Side-chain changes in a minibinder against Atopobiaceae ferritin

The target was ferritin from Atopobiaceae: MTMAEKAEEVYDLLNRQINEELYSAYLYLTFADYYDERGLKGYANWYMVQVQEELAHAKILRRFLLDHDYSVKMFAIAEPDLEFDSDLAPLKAGLAHEKYITDCINKCYSAAAGIADWRTVKLLDWYIQEQGEEETNASDLIKDYELFGTSPQGLYALDQSYLNRTFVAPTMAM

The starting design was a 67-residue minibinder: DLEELERQLRRAERLYRFFRRQYEEHKREYGDSDDDPELKVLRFNMRVVEEIMEEIREKIEEAKRRQ

This is the structural model for those sequences.
């Protein structure tokens, strides 16, 4: 396989990653709706902010590919097929999903580094750092639920604390 | 164990400080009225977290007695 063919494979992986980030947004919409129906508006807000962050992650990848003369393709977004039998369940599904996305990003990173595509590696350094924060945030949601969420009063207080989260558009220096 | 209980206490203290900051900010902006529904909710939430902190502190004291 030539270096040109290997470089195109890296961009193909990034293009598929756009779809993974869009799926993440779609998945977190499902979580937001679950919590809204439960009357947990703080959790619903938390995941609506997360929807916006995942859309931004997709947009950054899309912009990068367009700026490097790659023809971006939009693949079908899978339907989230999860059923939740507890208020803890979406939190755990979220952590598992973020670990999956981290694995996807690691694969993109390894492919780019393997051909010395340092410009792509620089982009992905930001995603690696972002995934560390995503996993920490997802884990903290679980820990806080387990500590405070076992009584109706504790869950109410915890939920109220999530109402203040707001979306801040990411800024990348490329 | 005692280390886990101390971690839980620190998490509860952080949540308490979050509500306390919200309470003080609201008072600063809108004044301190006993009938303010936002201040009532914030006081309720602080009370709930205080009760959880008290429960954790009791468990910490019991764990220390077992050492």
């Amino acid at each position: 396989m030539t270096m040109a063919e290997k470089a195109e494979e890296v961009y193909d992986l990034l293009n598929r990653q756009i779809n993974e980030e869009l799926y993440s947004a779609y998945l977190y919409l499902t979580f937001a709706d679950y919590y809204d129906e439960r009357g947990l508006k703080g959790y619903a807000n938390w995941y609506m902010v997360q929807v916006q962050e995942e859309l931004a992650h997709a947009k950054i990848l899309r912009r990068f590919l367009l700026d490097h003369d790659y023809s971006v393709k939009m693949f079908a977004i899978a339907e989230p097929d999860l059923e939740f039998d507890s208020d803890l369940a979406p939190l755990k599904a979220g952590l598992a999903h973020e670990k999956y996305i981290t694995d996807c990003i690691n694969k993109c990173y390894s492919a780019a580094a393997g051909i010395a595509d340092w410009r792509t590696v620089k982009l992905l350094d930001w995603y690696i750092q972002e995934q560390g924060e995503e996993e920490t945030n997802a884990s903290d949601l679980i820990k806080d639920y387990e500590l405070f969420g076992t009584s109706p009063q504790g869950l109410y207080a915890l939920d109220q604390s999530y109402l203040n989260r707001t979306f801040v558009a990411p800024t990348m220096a490329m | 164990d005692l280390e886990e209980l101390e971690r839980q206490l620190r998490r509860a203290e952080r949540l308490y400080r979050f509500f306390r900051r919200q309470y003080e900010e609201h008072k600063r902006e809108y004044g301190d009225s006993d009938d303010d529904p936002e201040l009532k909710v914030l006081r309720f939430n602080m009370r709930v977290v205080e009760e959880i902190m008290e429960e954790i502190r009791e468990k910490i004291e019991e764990a220390k007695r077992r050492q």

None of these binders was made or tested; all structures and binding effects were computed.

Trial 1 applied Q8E/N45D/I56T to the starting design, the first baseline. Binder Q8, on helix 1, rested against target L147. On helix 2, N45 lay against target Y156 and A157, and I56 grazed L147. In this binder, the changes sharply reduced predicted binding. No reliable bound arrangement emerged, though placing new carboxylates beside nonpolar side chains may have been costly.

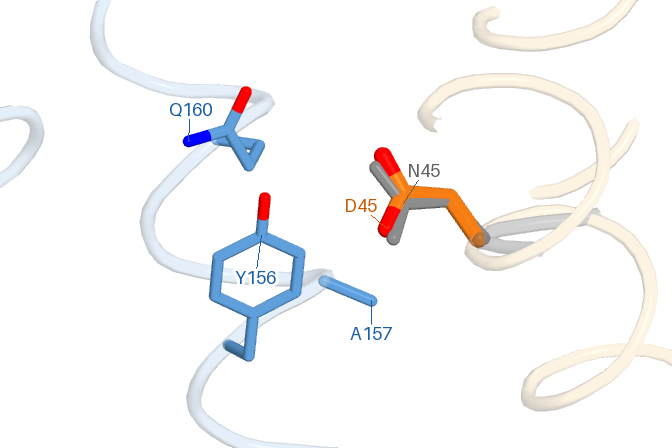
N45D overlaid on the baseline pose near target Y156, A157 and Q160, with the old side chain gray, the new one orange and target residues blue. These views use one predicted model apiece and draw its polar contacts as dashes; some don't hold up in repeat predictions, and the text doesn't count them.

Trial 2 made A12L/L15M at two helix 1 positions that both touched target F148. In their presence, modelled binding appeared greatly diminished. The binder could not be placed with confidence. Perhaps leucine crowded the space that alanine had filled, or methionine fitted the ring less well.

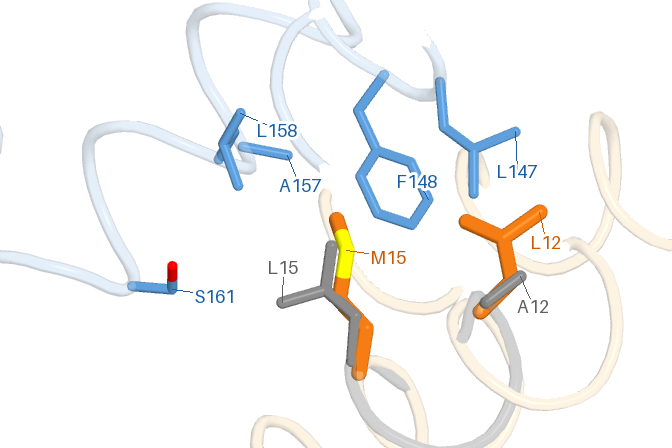
A12L/L15M overlaid on the baseline pose near target L147, F148, A157, L158 and S161.

Trial 3 combined N45D, at the contact with target Y156 and A157, with V48G, where valine had leaned on target Q153. This helix 2 pair severely weakened predicted binding, leaving no dependable pose. N45D had now featured in two losses, but glycine removes a side chain and tends to destabilize helices, so either change could have been responsible.

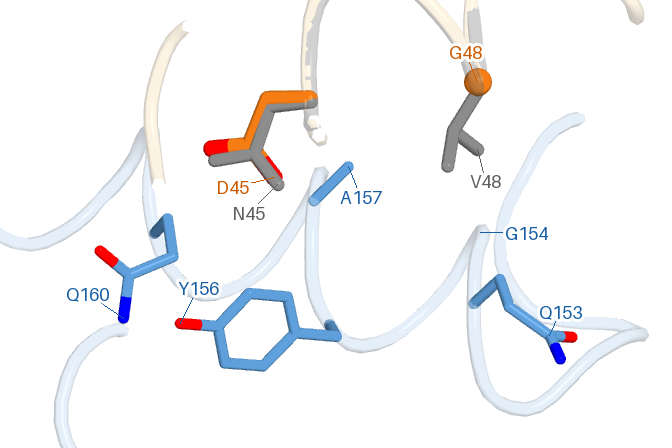
N45D/V48G overlaid on the baseline pose near target Q153, Y156 and A157.

Trial 4 was D1N/Q22M. Binder D1 sat in a loop without lasting target contact, while Q22 on helix 1 hydrogen-bonded to target N164. The computed effect on binding was about neutral, and the baseline stayed. M22 only brushed N164, and binder N45 lost its contact with target Y156. The Q22 hydrogen bond was apparently dispensable.

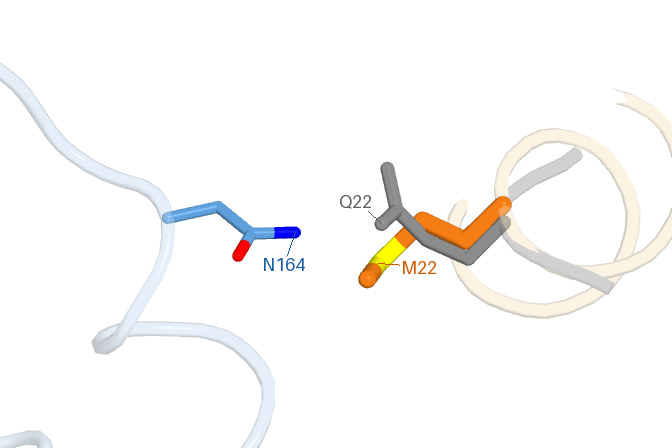
Q22M beside target N164.

Trial 5 introduced F18H/N45F. Binder F18, on helix 1, had covered target S161 and N164, and N45 had met Y156 and A157. There was reason to expect much weaker binding from this pair. The modelled complex was too uncertain to read, but phenylalanine may have been too bulky at 45, or histidine a poorer packing partner at 18.

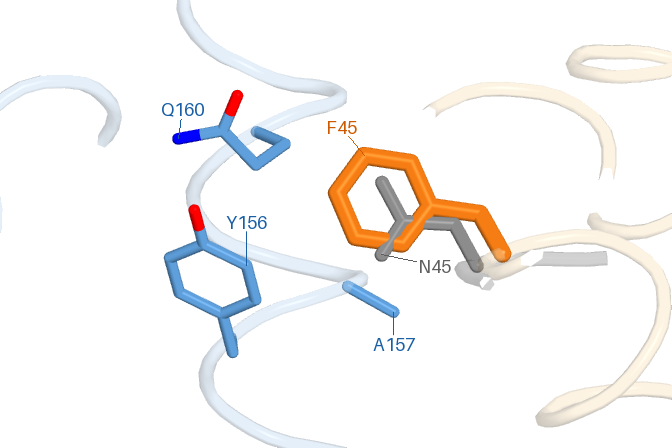
N45F near target Y156, A157 and Q160.

Trial 6 made A12Q/Q22F, replacing the alanine against target F148 and the glutamine bonded to target N164. In this binder, the pair cut predicted binding heavily, and no trustworthy pose remained. Since position 22 had tolerated methionine, crowding at 12 seemed the likelier cause, although phenylalanine at 22 could not be cleared.

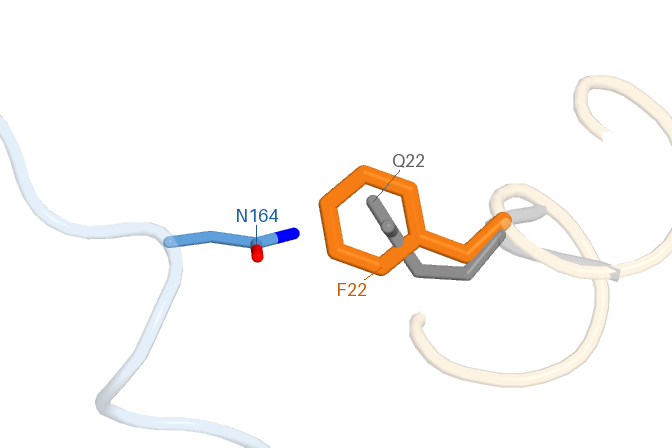
Q22F overlaid on the baseline pose beside target N164.

Trial 7 was R11E/N45H/I52V. Binder R11, on helix 1, had formed salt bridges with target D140 and D144 and lain along K143 and L147. N45 had touched target Y156 and A157, and I52 on helix 2 had touched F148. With these changes present, computed binding appeared greatly diminished, with no clear placement. Glutamate facing two aspartates suggested repulsion, though the other changes may have contributed.

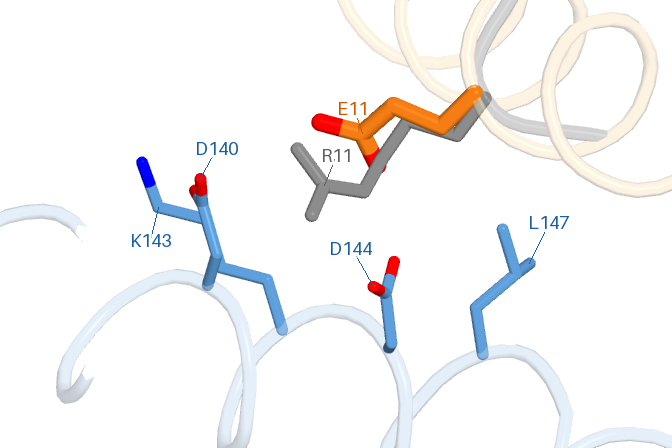
R11E overlaid on the baseline pose near target D140, K143, D144 and L147.

Trial 8 made L15K/N45E, where leucine had met target F148 and asparagine had met Y156 and A157. These two charged replacements drastically weakened predicted binding. Their contacts could not be established, but both would probably have had to shed water without gaining an opposite charge as a partner.

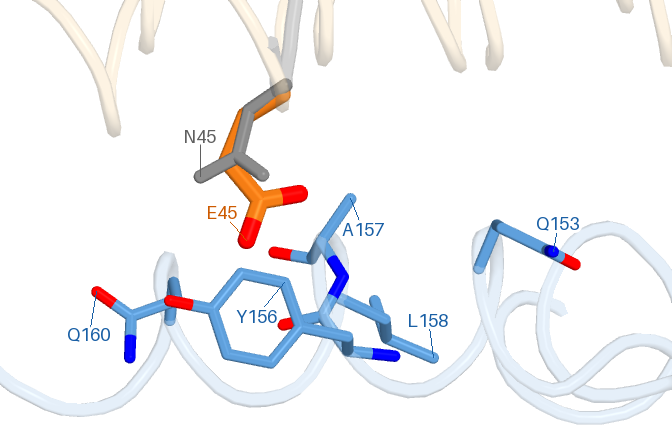
N45E overlaid on the baseline pose near target Y156, A157 and Q160.

Trial 9 paired R11E, at the salt bridges to target D140 and D144, with F19T, where a helix 1 ring had spanned target A157, Q160 and S161. The predicted effect on binding was strongly negative, and the pose was unresolved. Charge reversal was again a plausible cause, possibly compounded by losing the ring.

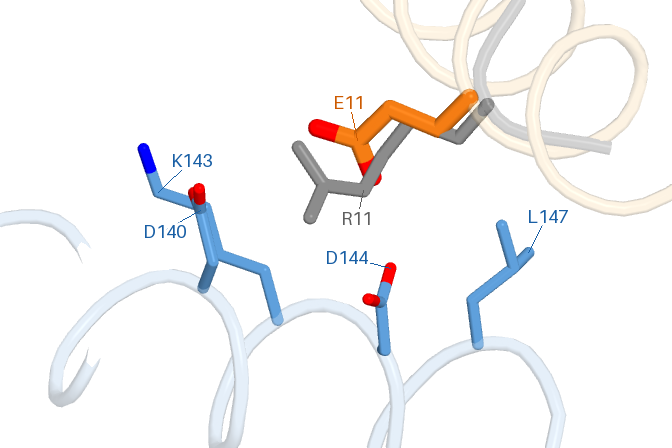
R11E superimposed on the baseline pose beside target D140, K143, D144 and L147.

Trial 10 was Q22M/N45H, changing the binder's contacts with target N164 and with Y156 and A157, respectively. There was reason to expect that this made binding far weaker, and no convincing complex emerged. Because Q22M had been tolerated in trial 4, N45H was the probable cause. A ring may not have fitted where asparagine did.

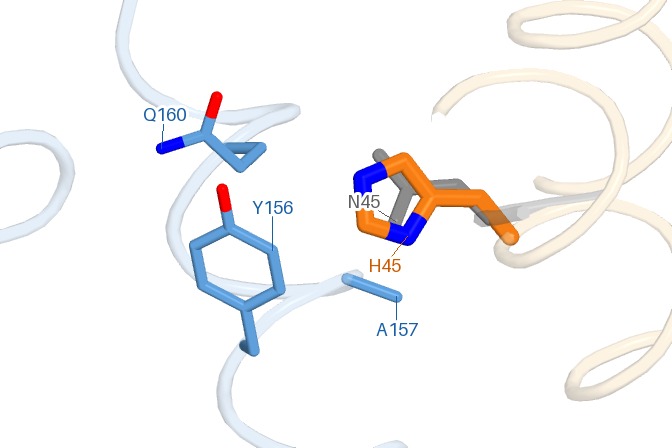
N45H near target Y156, A157 and Q160.

Trial 11 made Q8M/I56F around target L147, which binder Q8 had pressed against and I56 had only skimmed. In this binder, the changes greatly reduced expected binding. There was no reliable pose to explain why. Nonpolar side chains often suit a leucine neighbor, so shape may have been the problem.

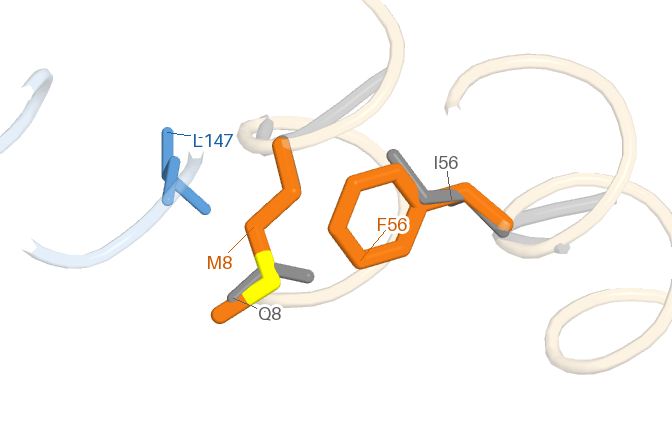
Q8M/I56F around target L147.

Trial 12 introduced V41K/V48T on helix 2, where the valines had rested on target Y156 and Q153, respectively. In the presence of this pair, predicted binding appeared enhanced, and the variant became the baseline. K41 lightly touched Y156 and Q160, while T48 kept the Q153 contact. Threonine is shaped like valine but carries a hydroxyl, and both new residues may have better suited the target's polar glutamines. Neither could be credited alone.

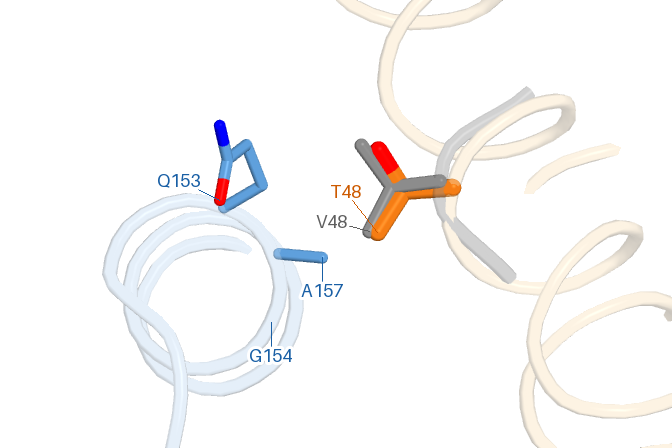
V48T near target Q153, G154 and A157.

Trial 13 applied R11Y/F19Q to that baseline. Binder R11 had bridged to target D140 and D144, hydrogen-bonded to the D140 backbone, and lain against L147 and the similarly charged K143. F19 had touched target A157 and S161. This helix 1 pair severely weakened modelled binding and left the placement uncertain. Lost salt bridges would fit all three R11 variants, although R11 was never changed alone.

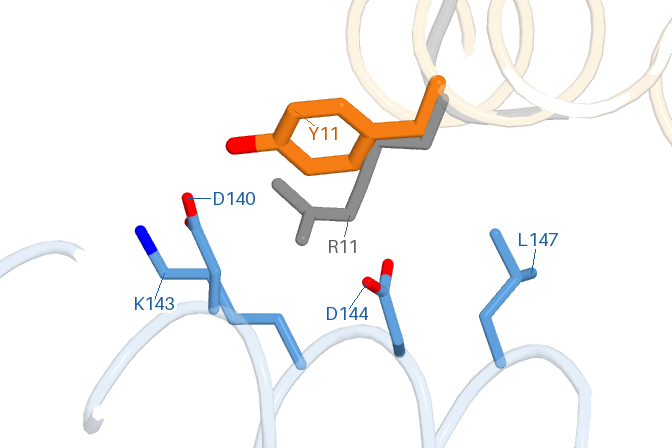
R11Y overlaid on the baseline pose near target D140, K143, D144 and L147.

Trial 14 made R14K/F18Y on helix 1. Binder R14 had no persistent target contact, while F18 lay on target S161 and N164. The computed effect on binding was positive, and both changes joined the baseline. K14 stayed out of steady contact, whereas Y18 kept S161 and gained a hydrogen bond to N164. Adding a hydroxyl while keeping the ring was the likelier source of the gain, though no variant separated the changes.

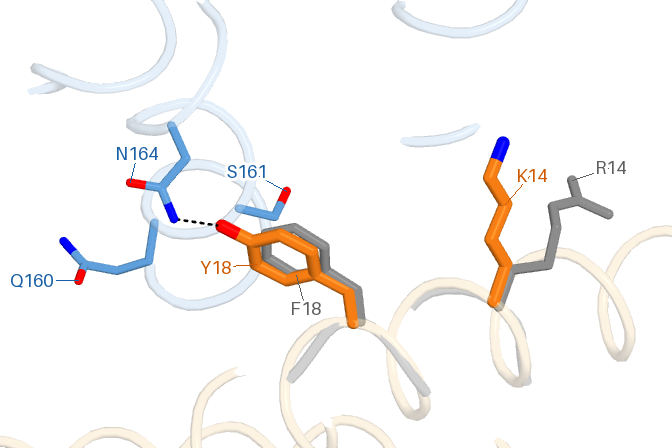
R14K/F18Y with target Q160, S161 and N164.

Trial 15 was Q8L/L15Y, at the binder's contacts with target L147 and F148, respectively. There was reason to expect much weaker binding, and the new contacts could not be trusted. Tyrosine may have been too large for position 15. Together with the methionine and lysine variants, this suggested a preference for leucine's shape, but Q8L could also have hurt.

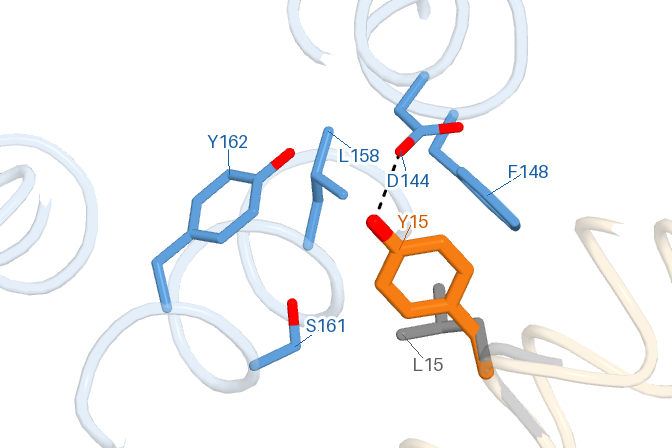
L15Y near target D144, F148, L158, S161 and Y162.

Trial 16 introduced E6Q/R7D/F19H on helix 1. Binder E6 and R7 had no regular target partners, and F19 lay across target A157, Q160 and S161. In this binder, the changes greatly boosted predicted binding, and all were kept. H19 still touched A157 and now hydrogen-bonded to its backbone. D7 grazed target K143, while Q6 remained without a partner. Binder L15 also gained packing against target A157 and L158, as did Y18 against N164. The smaller, polar ring may have let the helix settle closer, and aspartate probably suited K143 better than arginine had, but their shares were not separable.

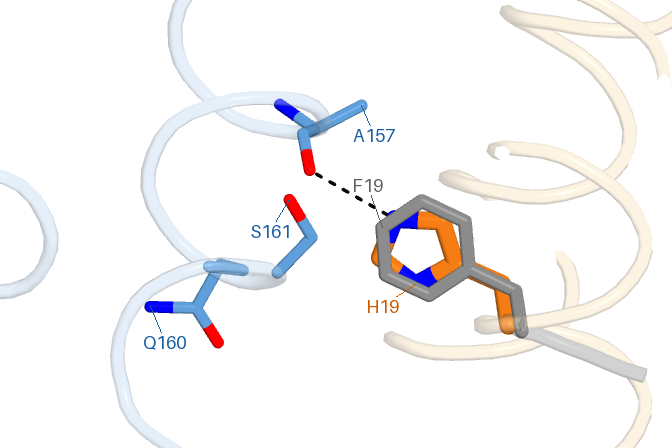
F19H near target A157, Q160 and S161.

The best design overall carried E6Q/R7D/R14K/F18Y/F19H/V41K/V48T and was predicted to bind far better than the start: DLEELQDQLRRAEKLYRYHRRQYEEHKREYGDSDDDPELKKLRFNMRTVEEIMEEIREKIEEAKRRQ

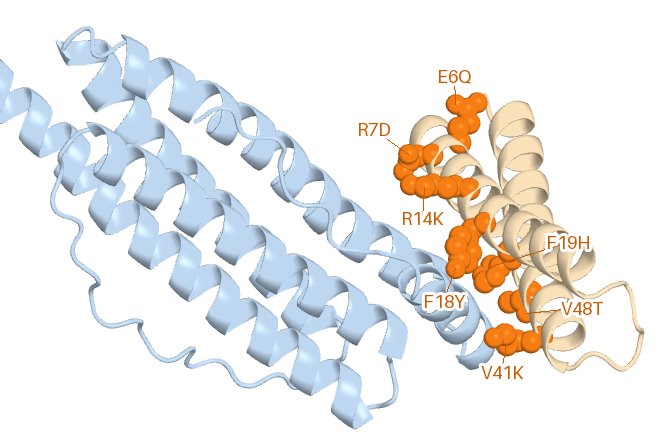
The final complex, with the target pale blue, the binder pale orange and side chains that differ from the start as orange spheres.

The predictions favored a closely fitted nonpolar center, with binder A12, L15 and I52 around target F148 and binder Q8 against target L147. Beside it, they favored arginine at binder position 11 facing target D140 and D144. They also favored a compact, neutral asparagine at 45 against target Y156 and A157, since every variant with an acid or a ring there fared much worse.

Along the target's more polar stretch, the predictions favored side chains that could both pack and hydrogen-bond. In the final model, binder Y18 bonded to target N164, H19 to the A157 backbone, and K41 to Q160 while resting on Y156. Binder F44 and T48 lay against target Q153.

The changes to avoid, on these predictions, were replacing binder R11 or N45, enlarging A12, and otherwise reshaping the contacts with target L147 and F148. Because every trial combined changes, these preferences for individual positions remained inferences.